Side-chain swaps in a minibinder for an Actinomycetota transcriptional regulator

The starting design is a helical minibinder of 93 residues that lays its first two helices against a transcriptional regulator from Actinomycetota, or possibly one domain of it. All structures and binding effects here are computed, not measured.

Target: MKLVIGIVRPEKTNDVLEALYRAEIRGVSLSRIQGHGGELDRVETYRGTQVKMGLEDKVRFEVAVSDDVVEKTIEAICEAGRTGEVGDGKIFVHDLTEAVRIRTGERDVDAVSPKR

Starting design: GKSPLEIILEGLLKALEKLKNEEIIKKANAMLNTIDNFIEDDEEEAKEELKEFKKNKPKQFKRMIKALKKYKNSKKFDKDILEIIKALLKIAQ

The two are predicted to dock like this:
Amino acid sequence: MKLVIGIVRPEKTNDVLEALYRAEIRGVSLSRIQGHGGELDRVETYRGTQVKMGLEDKVRFEVAVSDDVVEKTIEAICEAGRTGEVGDGKIFVHDLTEAVRIRTGERDVDAVSPKR
Amino acid sequence: GKSPLEIILEGLLKALEKLKNEEIIKKANAMLNTIDNFIEDDEEEAKEELKEFKKNKPKQFKRMIKALKKYKNSKKFDKDILEIIKALLKIAQ
Repeated sequence: MKLVIGIVRPEKTNDVLEALYRAEIRGVSLSRIQGHGGELDRVETYRGTQVKMGLEDKVRFEVAVSDDVVEKTIEAICEAGRTGEVGDGKIFVHDLTEAVRIRTGERDVDAVSPKR
Repeated sequence: GKSPLEIILEGLLKALEKLKNEEIIKKANAMLNTIDNFIEDDEEEAKEELKEFKKNKPKQFKRMIKALKKYKNSKKFDKDILEIIKALLKIAQ
């Protein structure tokens, strides 16, 4: 299993949710984050001084998926979240040793699969 | 900045007010499914965010409640989605 973490523009939140839903990916968790990202489209003219970018709100998606679904998940987030501009965000993929649904005790793929 | 739940609720309102075709129904389904995940993960936090939305944007909140009530028994949605609509109405009060 993998944990896919997508950091995207807040205005793309519903587009990404729709893309994930259409790809049959459920069990998505969201949180708000703020980043002073590496977006340096304005640089101070004086040596050694950088003007900090303003705070950029982002939405953090978390999705636990089976290994065979990882590429589909990445593609959905990228295509729905992309504007082509600096600040579109990033995706991180982590190995996931175990997932457990607290309510039912279901484990791994069963813990993150939609109820039928 | 807006919370993720507020962003989703605003999108849901727009979808429900323009519910014309299967594409918009799918958008509403995605948002409702995600709201259900919020409720399952932490119902008390979801309630608090709904109270904050009502406090900060009372006209949008009222429109959302009206739209949810309009569709809570609609044949446009599957039974599982209708149950989410009813659950959202219950915790929004």

On binder helix 1, P4 rests on target L30, S31 and R32, while I7 and I8 meet the target helix running from P10 through L17. Binder helix 2 crosses target N14, L17, E18, Y21 and R22, then makes polar contacts with target S29 and R103. Each mutant is made from and compared with the best design so far, called the reference.

Would I8V+D80E strengthen how the binder grips the target?

Prediction: Yes, it strengthens binding, and the mutant becomes the reference. On helix 1, the smaller V8 touches target L17 as isoleucine does. Binder position 80, on helix 5, has no lasting target contact before or after. These contacts neither explain the gain nor single out a swap.

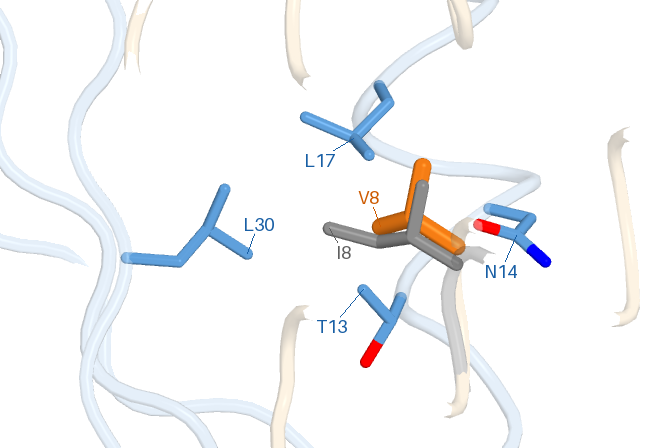
I8V beside target T13, N14, L17 and L30, with the old side chain gray, the new one orange and target residues blue. The close-ups each come from a single predicted structure, whose polar contacts are dashed; only those that persist from model to model count as bonds in the text.

Is K26E predicted to strengthen or weaken binding?

Prediction: It strengthens binding, and the swap is carried forward. The lysine on helix 2 lies against target R22, putting positive charges together. Glutamate keeps the contact with the opposite charge, so relief of repulsion is a likely reason. Binder M31 also gains contact with target L17.

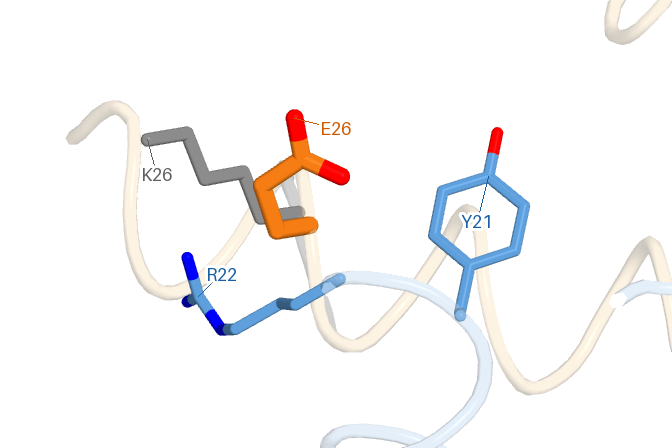
K26E beside target Y21 and R22.

Would I7Y+T34I be a stronger or a weaker candidate for binding?

Prediction: Much weaker, it seems. In the reference, binder I7 touches target T13 and makes a backbone hydrogen bond with target N14, while binder T34 meets target L17. The mutant cannot be placed reliably. Either larger side chain might crowd the interface.

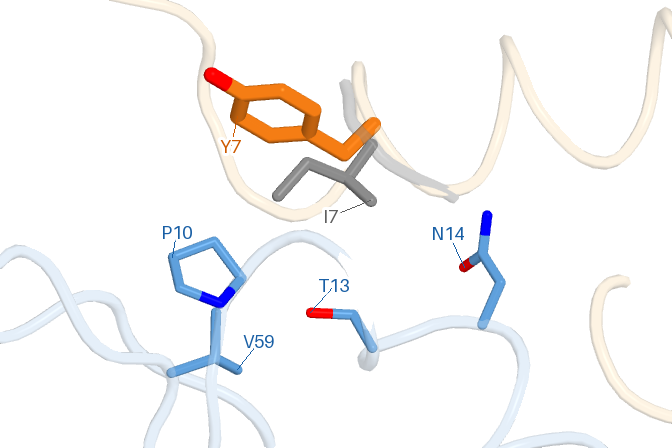
I7Y overlaid on the reference pose, with target P10, T13, N14 and V59.

Would A30M tighten the binder's grip?

Prediction: No, it weakens the grip greatly. The methyl group of binder A30, on helix 2, nestles against target E18 and Y21. With methionine, no dependable bound arrangement emerges, which suggests too little room for a long side chain.

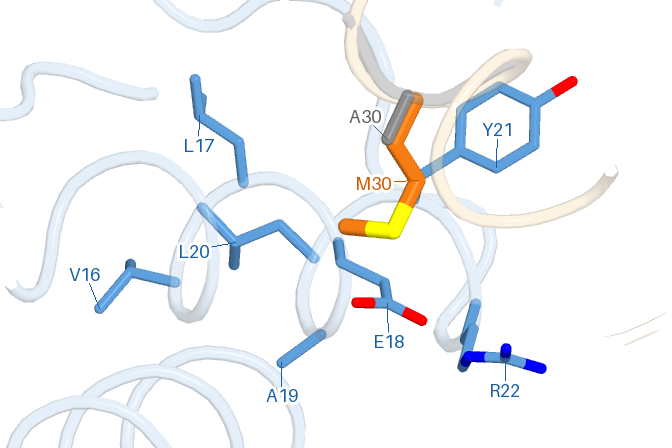
A30M overlaid on the reference pose, with target V16 through R22.

Is K27A predicted to strengthen or weaken binding?

Prediction: It weakens binding sharply. Alanine on helix 2 still touches target E18, but binder E26 leaves target R22, binder M31 leaves target L17, and binder N33 loses its hydrogen bond to the backbone of target R26. Lysine's length and positive charge beside the acidic E18 may help seat the helix.

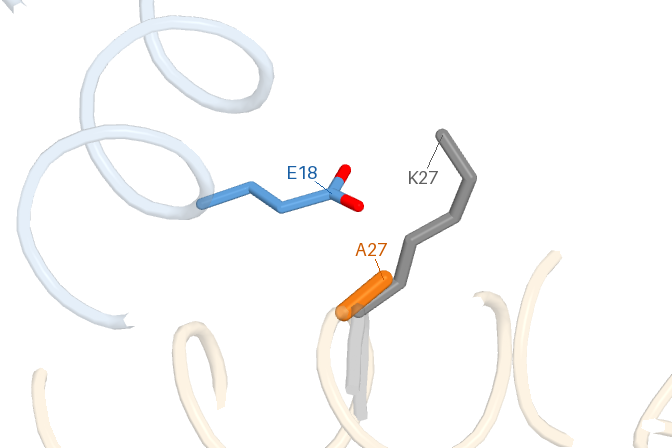
K27A beside target E18.

Would K27N+D36Q make a stronger or a weaker candidate?

Prediction: Far weaker, it seems. These helix 2 swaps remove the lysine against target E18 and the aspartate that forms a salt bridge with target K115. The mutant's placement is uncertain. Lost charge complementarity is plausible and fits K27A, though each swap's share is unknown.

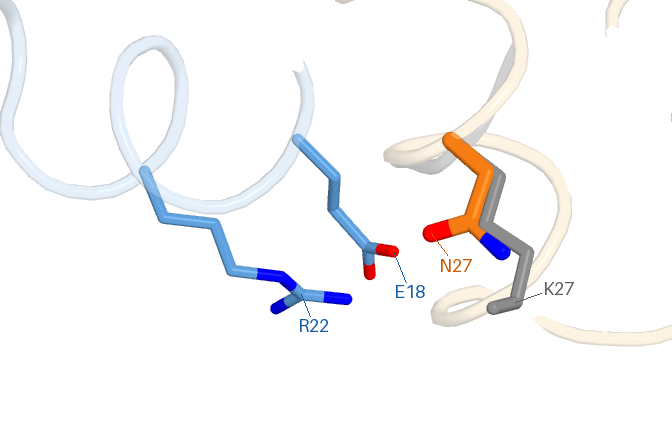
K27N beside target E18 and R22.

Would E23I+A30M strengthen the binder's hold?

Prediction: No, it loosens the hold greatly. Binder E23, on helix 2, only grazes target E18 and R22, whereas binder A30 sits against target E18 and Y21. The mutant finds no convincing pose. A30M alone does the same, so isoleucine at 23 evidently fails to rescue it.

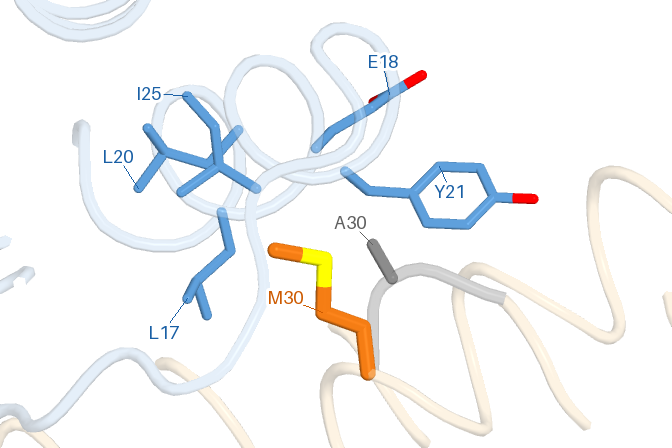
A30M among target L17, E18, L20, Y21 and I25.

Is E40A+I84H predicted to strengthen or weaken binding?

Prediction: Neither; binding stays about the same, and the reference stands. Alanine on helix 2 gives up E40's salt bridges to target R103 and K115, and binder D36 loses its bridge to K115 too. Binder position 84, on helix 5, makes no steady contact either way. The contacts do not explain why these losses are tolerated.

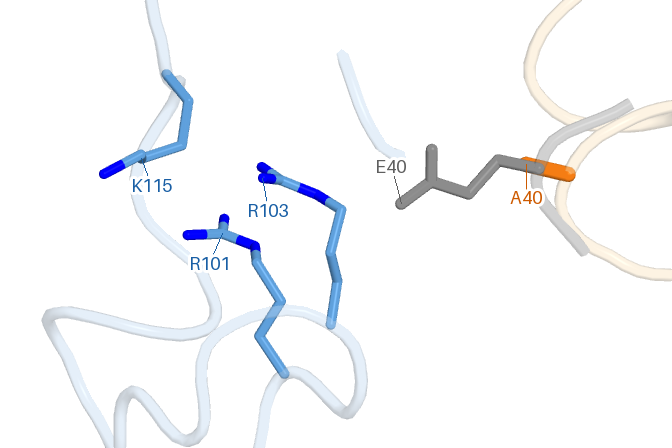
E40A beside target R101, R103 and K115.

Would N29D be a stronger or a weaker candidate for binding?

Prediction: Much weaker, it seems. Aspartate on helix 2 still lies against target Y21, but binder E26, M31 and N33 lose the same contacts as in K27A. Since the side chain's shape hardly changes, the added negative charge or the lost hydrogen bond donor may be responsible.

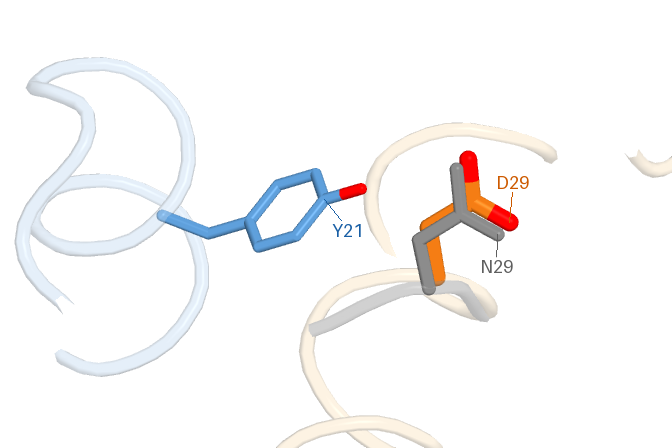
N29D beside target Y21.

Would E26Y+D36R strengthen how the binder grips the target?

Prediction: No, it weakens the grip greatly. Binder position 26 trades target R22 for Y21. Binder position 36 exchanges its salt bridge with target K115 for a like-charge contact with target R116. Binder N33 also leaves target R26, and binder E40 loses its bridge to target R103. Repulsion probably contributes, but the swaps cannot be separated.

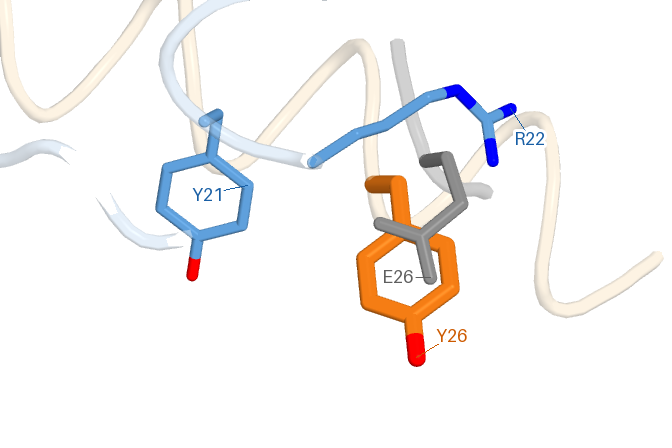
E26Y beside target Y21 and R22.

Is I7L predicted to strengthen or weaken binding?

Prediction: Neither; binding is about the same, so the reference keeps I7. Leucine preserves the contact with target T13 and the backbone hydrogen bond with target N14, and also reaches target P10. A similarly sized aliphatic side chain apparently serves equally well.

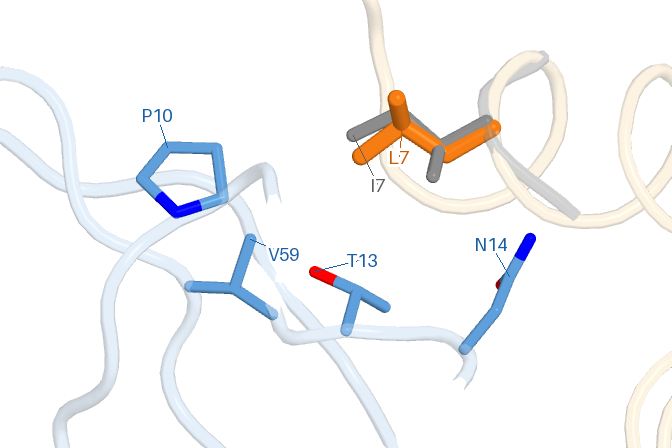
I7L beside target P10, T13, N14 and V59.

Would K2E+D78K make a stronger or a weaker candidate?

Prediction: Stronger, it seems, and both swaps enter the reference. Both lie in binder loops: position 2 only brushes target R32 before and after, and position 78 holds no steady contact. Elsewhere, binder G1 gains a backbone hydrogen bond to target D57, binder T34 reaches target L30 and binder D36 reaches target R116, while binder E26 leaves target R22. Glutamate may suit the nearby R32 better than lysine does, but neither swap is tested alone.

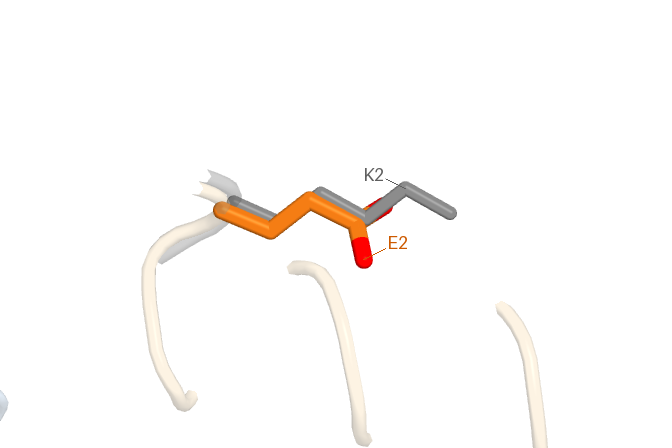
K2E, with no target residue close enough to draw.

Would E40N tighten the binder's grip?

Prediction: No, it weakens the grip. Binder E40 now forms salt bridges with target R101 and R103, whereas asparagine merely skims target R116. Binder G1 loses its backbone hydrogen bonds to target R32 and D57, and binder T34 leaves target L30. Because E40A+I84H is tolerated in an earlier reference, lost charge alone is an incomplete explanation; the surrounding contacts may matter.

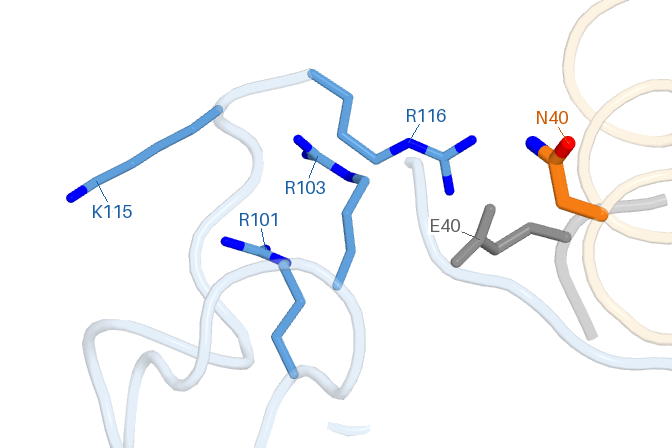
E40N beside target R101, R103, K115 and R116.

Is T34G predicted to strengthen or weaken binding?

Prediction: It strengthens binding, giving a new reference. Threonine on helix 2 rests on target L17 and L30, while glycine scarcely reaches L17. However, binder P4, V8 and N37 pick up contacts with target V59, L17 and V28, respectively. Removing the side chain may let both helices settle closer to the target.

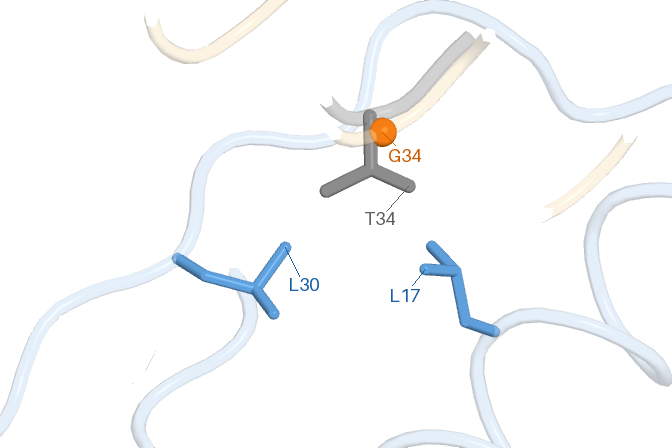
T34G beside target L17 and L30.

Would E26R+D36F be a stronger or a weaker candidate for binding?

Prediction: Weaker, it seems. Binder E26 only grazes target Y21, but arginine there brings positive charge back beside target R22. Phenylalanine at binder position 36 gives up a salt bridge with target R116. Binder M31 also leaves target L17, and binder E40 loses its bridges to target R101 and R103. Renewed repulsion would fit K26E, although either swap could contribute.

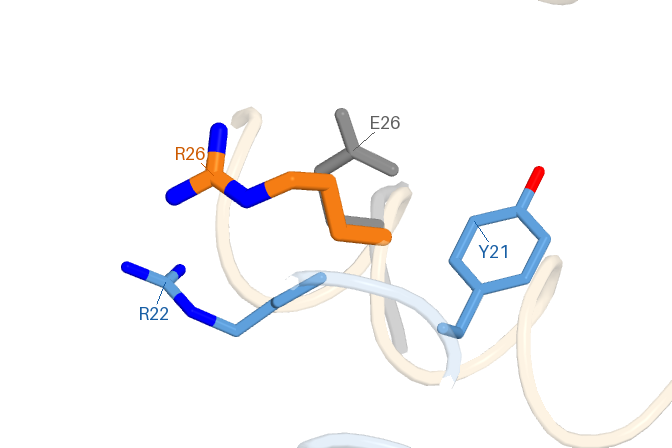
E26R beside target Y21 and R22.

Would A30L+E40D strengthen the binder's hold?

Prediction: No, it weakens the hold greatly. Leucine at binder position 30 keeps target Y21 but loses E18, and the shorter binder D40 no longer bridges to target R101 and R103. The pose shifts, carrying binder P4 from target L30, S31 and R32 over to P10. Crowding at position 30 would fit A30M, but the shorter acid may matter too.

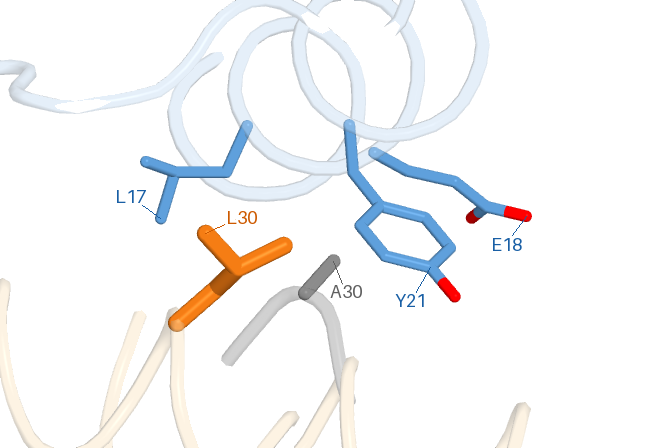
A30L beside target L17, E18 and Y21.

Is G11Y predicted to strengthen or weaken binding?

Prediction: It weakens binding sharply. Glycine on helix 1 hardly meets target N14, while tyrosine lies against it. Binder K27 gains a salt bridge with target E18 but also nears the positive target R22, and binder D36 and I84 leave target R116. The ring may tilt the binder, making local contacts at the expense of distant ones.

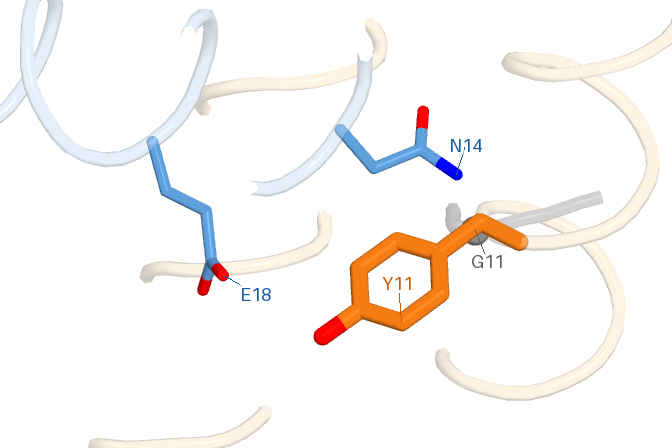
G11Y beside target N14 and E18.

The best design overall carries K2E+I8V+K26E+T34G+D78K+D80E. It is predicted to bind far better than the start, with a confidently modelled interface.

Final design: GESPLEIVLEGLLKALEKLKNEEIIEKANAMLNGIDNFIEDDEEEAKEELKEFKKNKPKQFKRMIKALKKYKNSKKFKKEILEIIKALLKIAQ

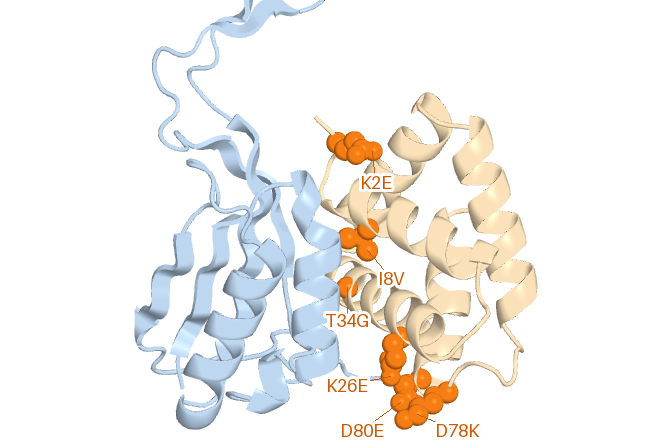
The whole final complex, with the target pale blue, the binder pale orange and side chains that differ from the start as orange spheres.

The predictions favor a binder whose first two helices lie close to the target. On helix 1, P4 covers target L30, S31, R32 and V59, isoleucine or leucine at 7 meets target P10 and T13, and V8 meets target L17. On helix 2, they favor lysine at 27 against target E18, neutral asparagine at 29 against target Y21, and alanine at 30 against both. Binder M31 adds packing on target N14 and L17, while binder N33, N37 and D41 supply hydrogen bonds along target R26 to S29, though these binder positions are never varied.

The predictions also favor glycine at binder positions 11 and 34, and acids near the target's arginines: E26 toward R22 and, on less clear evidence, D36 toward R116 and E40 toward R101 and R103. They argue against bulk at binder positions 11 and 30, positive charge at 26, trimming the lysine at 27, and aspartate at 29.